Substitutions in an antibody Fv modelled against a Dietzia DUF3558 family protein

Target, a DUF3558 family protein from Dietzia (possibly a single domain): MGVGLSGCASAGGEEEPTATTTSSASAEESGNPWDLPIEQRPALFDPCADVPADAVEQAVGAPIRLEELLTKSEPGQLQACGWSSDEVVLDLVATWKSHSDYLADPTGVVDGDGHPVGGRNALRLVDQENEPNTCRYLFFTGRGTVALTVSLATTFKTFRGHHFADACDVLQETATTLVEFLPPGDFR

Starting Fv, with VH and VL each numbered sequentially: VH: QVQLVQSGAEVKKPGSSVKVSCKASGGSSYSYEFSWVRQAPGQGLEWMGRIDPTSGDTNYAQKFQGRVTITADKSTSTAYMELSSLRSEDTAVYYCARGEFSDIYGLIGLQYWGQGTLVTVSS VL: DIQMTQSPSSVSASVGDRVTITCRASQGIINFLAWYQQTPGKAPKLLIYAAKYRPSGVPSRFSGSGSGTDFTLTISSLQPEDFATYYCQQYYSYPGTFGPGTKVDIK

All structures and outcomes were computed, and none was confirmed by experiment.

With tyrosine in place of VH Asp103 and glutamate in place of VH Ile104, the first candidate was predicted to fall far below the starting design. VH Asp103 had formed a salt bridge with target Lys97 and a hydrogen bond with target Tyr102, while VH Ile104 had rested against target Tyr102 and Arg136. Removing a charge pair and putting a carboxylate at a nonpolar contact could each have been costly, but the candidate could not be placed reliably on the target and the two effects were not separable.

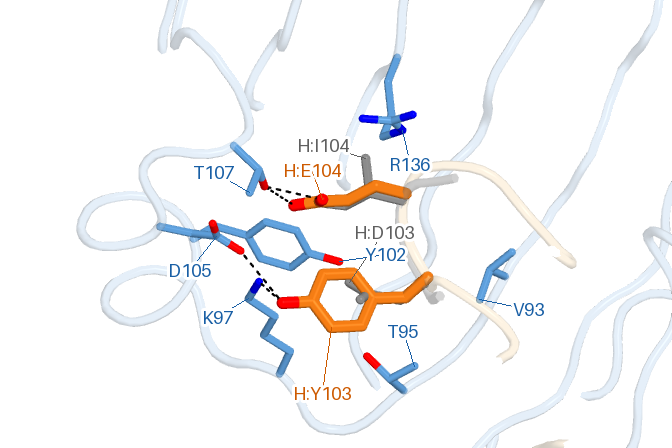
Tyrosine in place of VH Asp103 and glutamate in place of VH Ile104 near target Lys97, Tyr102 and Arg136, with old side chains gray, new ones orange and target residues blue. Dashes in these pictures mark polar contacts in a single prediction; some don't hold up in repeat predictions, and the text doesn't count them.

Arginine in place of VH Tyr32, together with aspartate in place of VL Tyr94, appeared unfavorable to predicted binding. The arginine paired with target Glu74, but it approached the like charge of target Lys72, and the backbone hydrogen bond to that lysine disappeared. VL Asp94 kept neither of the tyrosine's contacts with target Glu68 and Leu69, possibly because it was shorter and repelled by the glutamate. Either substitution could have outweighed the new salt bridge.

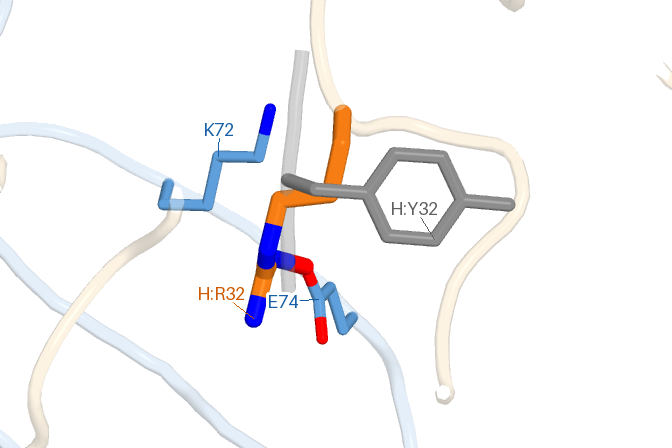
Arginine in place of VH Tyr32, with target Lys72 and Glu74.

The candidate with isoleucine in place of VH Thr54 and threonine in place of VL Asn31 lost predicted strength against the starting design. Isoleucine still touched target Glu74 but had no hydroxyl to keep the threonine's hydrogen bond, and the backbone bond from VH Tyr32 to target Lys72 also lapsed. VL position 31 only grazed target Asn133 with either residue. The VH substitution was thus the likelier cause, although it was not tested alone.

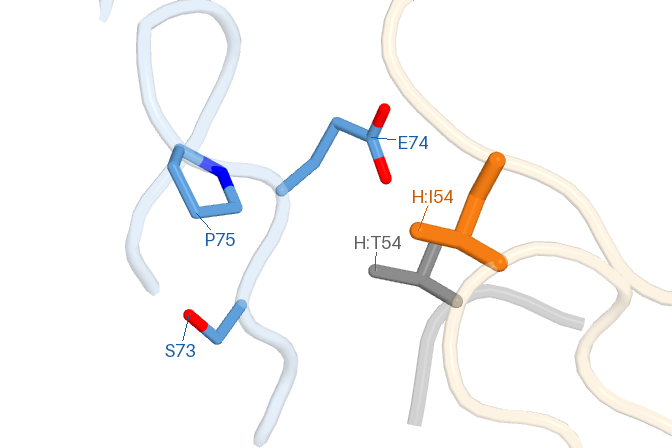
Isoleucine in place of VH Thr54, with target Ser73, Glu74 and Pro75.

For phenylalanine in place of VL Tyr91 and lysine in place of VL Ser93, the predicted outcome was a gain of affinity. Both original residues had only brushed target Leu69, and the phenylalanine did the same. The longer, positively charged lysine formed a salt bridge with target Glu67, despite the nearby target Arg65. That bridge was a plausible source of the gain, but neither substitution was isolated and several other contacts shifted. Both were carried forward in what became the working design.

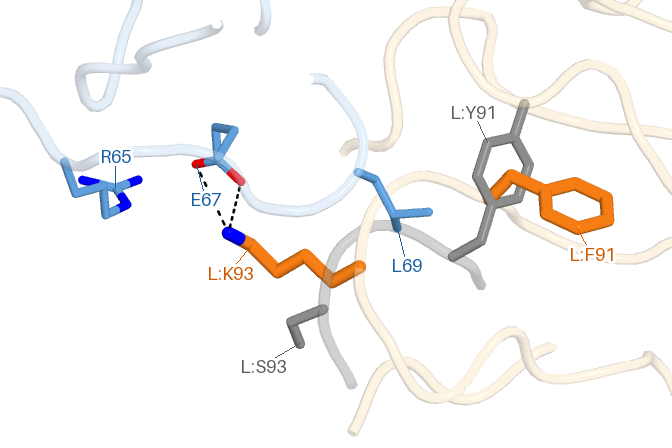
Phenylalanine in place of VL Tyr91 and lysine in place of VL Ser93, with target Arg65, Glu67 and Leu69.

Methionine in place of VH Asn59 lowered the computed affinity. The asparagine amide had donated a hydrogen bond to target Glu68, whereas methionine hardly reached that residue. A nonpolar thioether offers little to a carboxylate, so the loss probably reflected the missing bond.

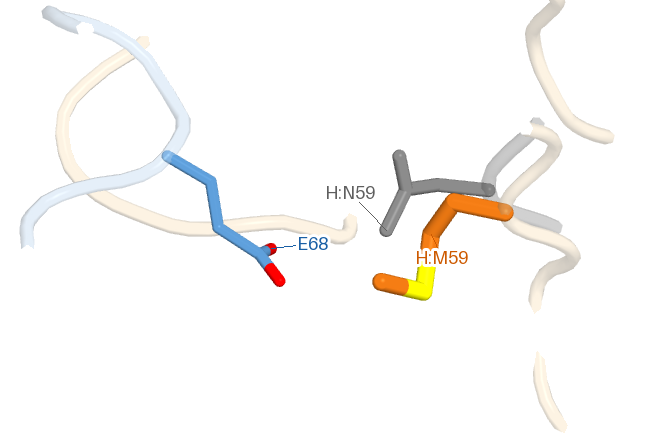
Methionine in place of VH Asn59, with target Glu68.

With tryptophan in place of VH Ser31 and valine in place of VL Tyr94, the modelled hold on the target was essentially unchanged. The serine had touched target Lys72 and Leu78; the larger indole lay against target Glu74, Gln77 and Leu78 and hydrogen-bonded to Gln77. Valine kept the tyrosine's contact with target Leu69 but not that with target Glu68. Gains and losses may have cancelled, or both may have been small. Neither substitution was kept.

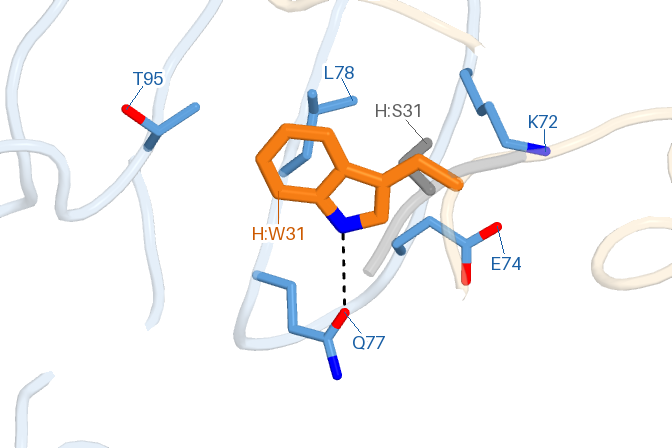
Tryptophan in place of VH Ser31, with target Lys72, Glu74, Gln77 and Leu78.

With histidine in place of VH Phe101, the binder was predicted to underperform the working design by a wide margin. The phenyl ring in CDR-H3 had nestled among target Leu70, Lys72, Leu78 and Ala80, and histidine retained only the lysine contact. The smaller, more polar imidazole was evidently a poor match for this largely hydrophobic patch.

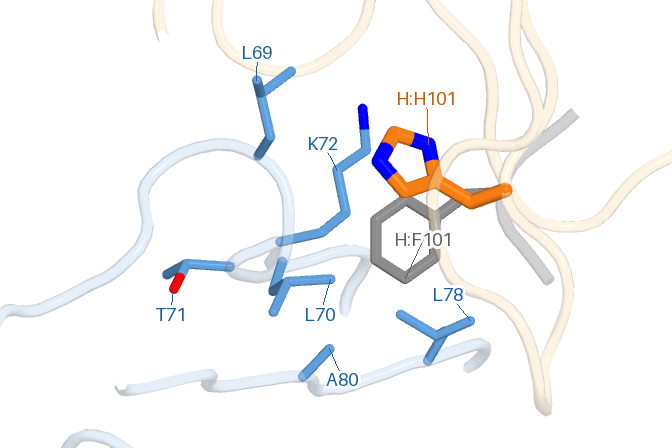
Histidine in place of VH Phe101, with target Leu70, Lys72, Leu78 and Ala80.

Alanine in place of VL Ile30 seemed favorable to binding in the prediction. Isoleucine had leaned on target Val89, Ser151 and Ala153, whereas alanine formed a hydrogen bond from its own main chain to that of target Ala153. Nearby, VL Asn31 gained a hydrogen bond to target Thr134, VL Phe32 reached target Val89, and VL Ser67 met target Asn133. Removing the branched side chain probably let CDR-L1 settle closer to the target. The alanine joined the working design.

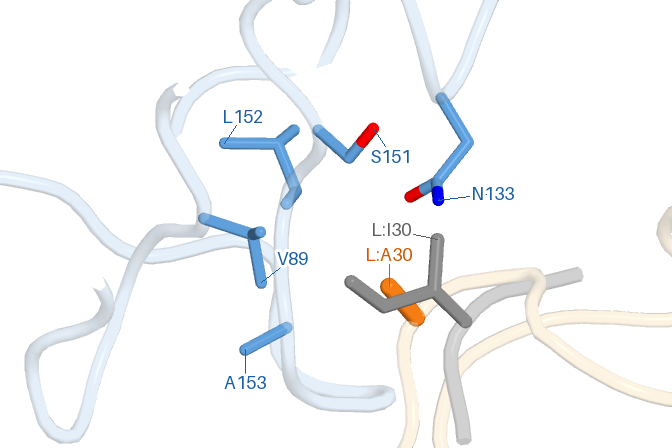
Alanine in place of VL Ile30, with target Val89, Ser151 and Ala153.

The interaction made by the candidate with proline in place of VH Glu33 was predicted to be much weaker than that of the working design. Neither residue touched the target consistently, so direct contacts did not explain the result. However, the hydrogen bonds from VH Tyr32 to target Lys72 and from VH Thr54 to target Glu74 were lost, and a new salt bridge between VH Arg50 and target Glu68 did not compensate. Proline restricts the backbone and lacks an amide hydrogen, and it may have distorted the support for these loops.

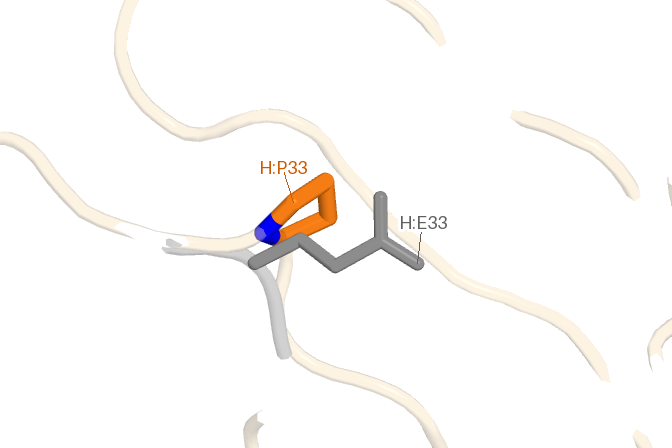
Proline in place of VH Glu33, with the old binder laid onto the new pose and no target residue close enough to be drawn.

For asparagine in place of VH Leu107, the prediction was no appreciable change in affinity. Both side chains, similar in size but different in polarity, lay against target Leu69. This contact apparently did not depend on a hydrophobic residue, and the leucine was retained.

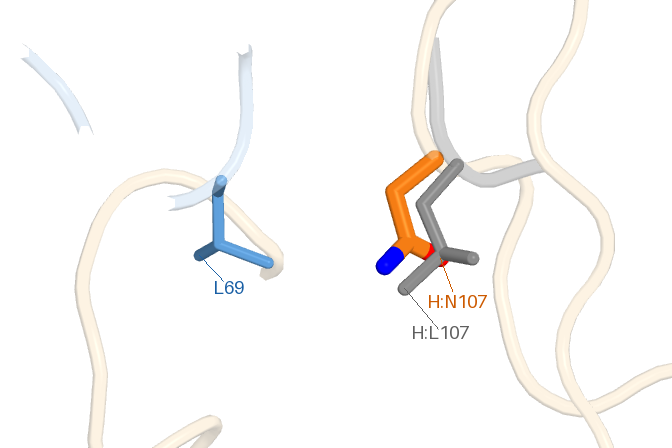
Asparagine in place of VH Leu107, with target Leu69.

Tryptophan in place of VH Asp52 brought the computed affinity sharply down. The aspartate had made a salt bridge with target Lys72, although it also lay near the like-charged target Glu74. No reliable pose emerged for the candidate, so its contacts could not be read. Loss of the charge pair, the bulk of the indole, or both could have been responsible.

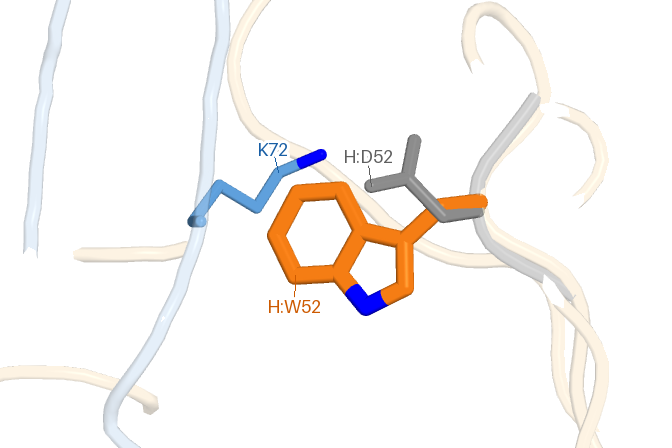
Tryptophan in place of VH Asp52 near target Lys72, with the variant laid onto the earlier design's pose.

With tryptophan in place of VL Tyr92, the predicted hold on the target loosened. The tyrosine had rested on target Val89, and tryptophan extended this contact to target Glu67 and Ser84. Meanwhile, VL Ala30 lost its main-chain bond to target Ala153, VL Ser67 left target Asn133, and VH Asn59 lost its bond to target Glu68. The larger ring may have won local contact at the cost of displacing the rest of the Fv.

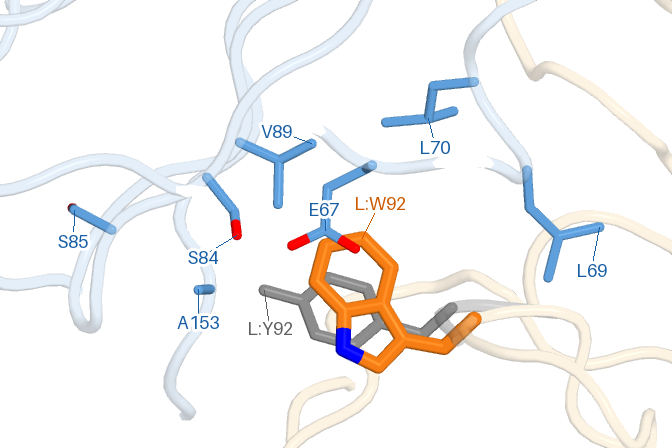
Tryptophan in place of VL Tyr92, with target Glu67, Ser84 and Val89.

With arginine in place of the same VL Tyr92, the binder roughly matched the working design in predicted binding. Arginine kept the contact with target Val89 and added a salt bridge to target Glu67 and a hydrogen bond to target Ser84. It also came near target Arg65, and this repulsion, with the cost of shedding water from a charged group, may have offset the new bonds. The substitution was not adopted.

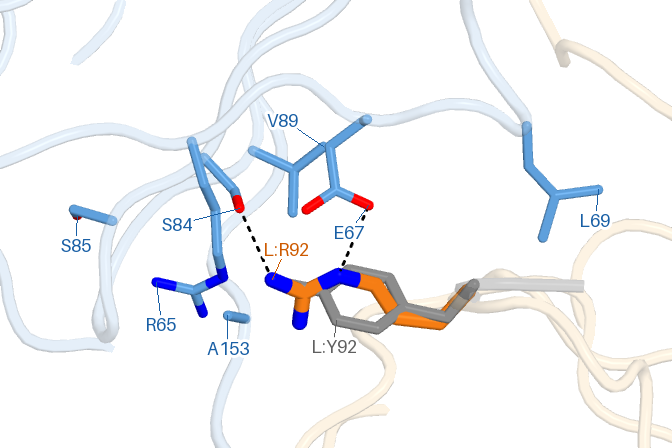
Arginine in place of VL Tyr92, with target Arg65, Glu67, Ser84 and Val89.

Tyrosine in place of VH Ile104 appeared inconsequential for modelled binding. Like isoleucine, it lay against target Arg136 and bonded to it through the backbone. It also reached target Tyr102, Asp105 and Thr107, forming a hydrogen bond with the aspartate. The contacts did not explain why these additions brought no gain, though the shared interaction with target Arg136 may have mattered most. Isoleucine stayed in the working design.

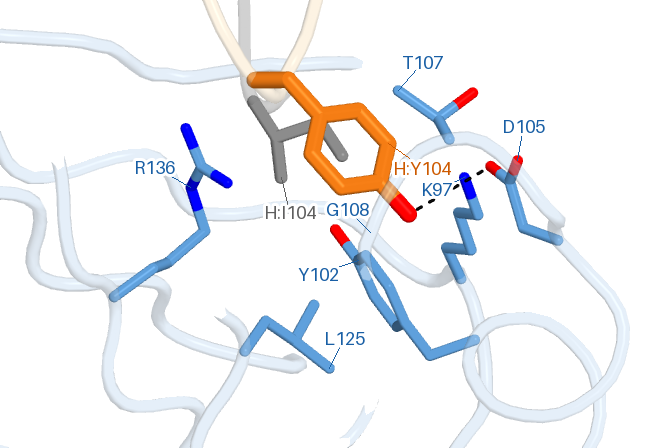
Tyrosine in place of VH Ile104, with target Tyr102, Asp105, Thr107 and Arg136.

The candidate with leucine in place of VL Tyr92 gained predicted strength over the working design. Leucine preserved the contact with target Val89, while VL Phe91 now packed against target Leu69 and VL Lys93 against target Glu67. Considered alongside tryptophan and arginine, this suggested that a compact nonpolar side chain covered the valine while leaving its CDR-L3 neighbors room to approach the target. The leucine was carried forward.

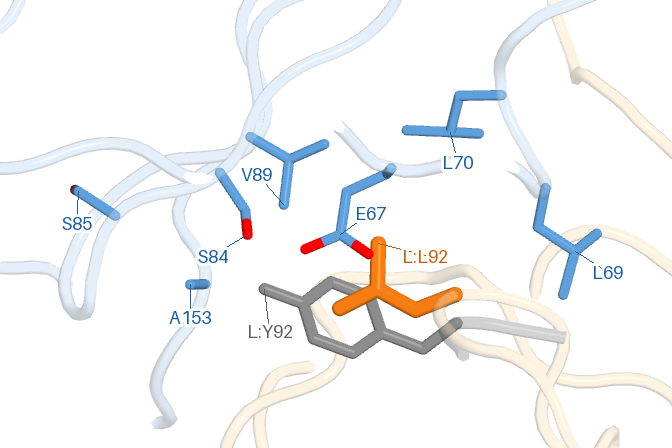
Leucine in place of VL Tyr92, with target Glu67, Leu69 and Val89.

For isoleucine in place of VL Phe32, the predicted outcome was a loss of affinity. The phenyl ring had spanned target Leu70 and Val89, and isoleucine scarcely reached either. Contacts gained by CDR-H3, including a salt bridge from VH Asp103 to target Lys97, did not make up the difference. Hydrophobicity alone seemed insufficient without the reach of the ring, and phenylalanine was retained.

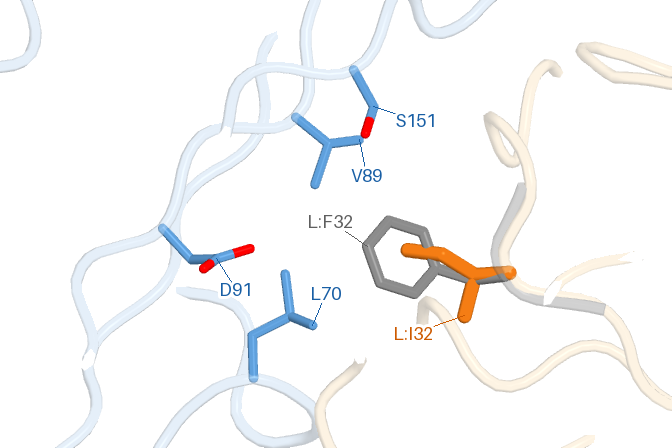
Isoleucine in place of VL Phe32, with target Leu70 and Val89.

The best design overall was the candidate that introduced VL Leu92, which also carried VL Ala30, Phe91 and Lys93 and an unchanged VH. It had a confidently modelled interface and was predicted to bind far better than the starting design.

Final Fv: VH: QVQLVQSGAEVKKPGSSVKVSCKASGGSSYSYEFSWVRQAPGQGLEWMGRIDPTSGDTNYAQKFQGRVTITADKSTSTAYMELSSLRSEDTAVYYCARGEFSDIYGLIGLQYWGQGTLVTVSS VL: DIQMTQSPSSVSASVGDRVTITCRASQGIANFLAWYQQTPGKAPKLLIYAAKYRPSGVPSRFSGSGSGTDFTLTISSLQPEDFATYYCQQFLKYPGTFGPGTKVDIK

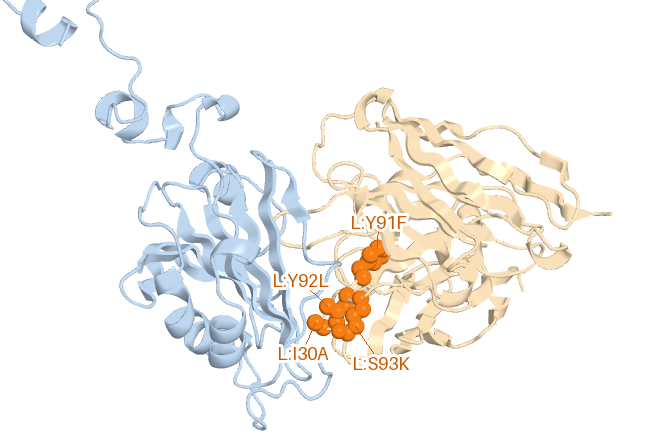
The final complex, with the target pale blue, the binder pale orange and the side chains that differ from the start shown as orange spheres.

Taken together, the predictions favored nonpolar aromatic rings on the target's hydrophobic surface, with VH Phe101 among target Leu70, Leu78 and Ala80 and VL Phe32 across target Leu70 and Val89. Around it they favored matched polar partners: VH Asp52 for target Lys72, VH Asn59 for target Glu68 and, on the evidence of paired substitutions only, VH Thr54 for target Glu74 and VL Lys93 for target Glu67. Less bulk was preferred at two sites, with alanine at VL position 30 beside the main chain of target Ala153 and leucine at VL position 92 on target Val89. VH positions 104 and 107 tolerated tyrosine and asparagine, respectively, without benefit.

The predictions argued against histidine at VH position 101, isoleucine at VL position 32, methionine at VH position 59, proline at VH position 33, tryptophan at VH position 52 or VL position 92, and replacing VH Asp103 and Ile104 together with tyrosine and glutamate. Extra contacts from a larger side chain did not by themselves improve predicted binding, and the favored designs were those in which neighboring residues also gained contact with the target.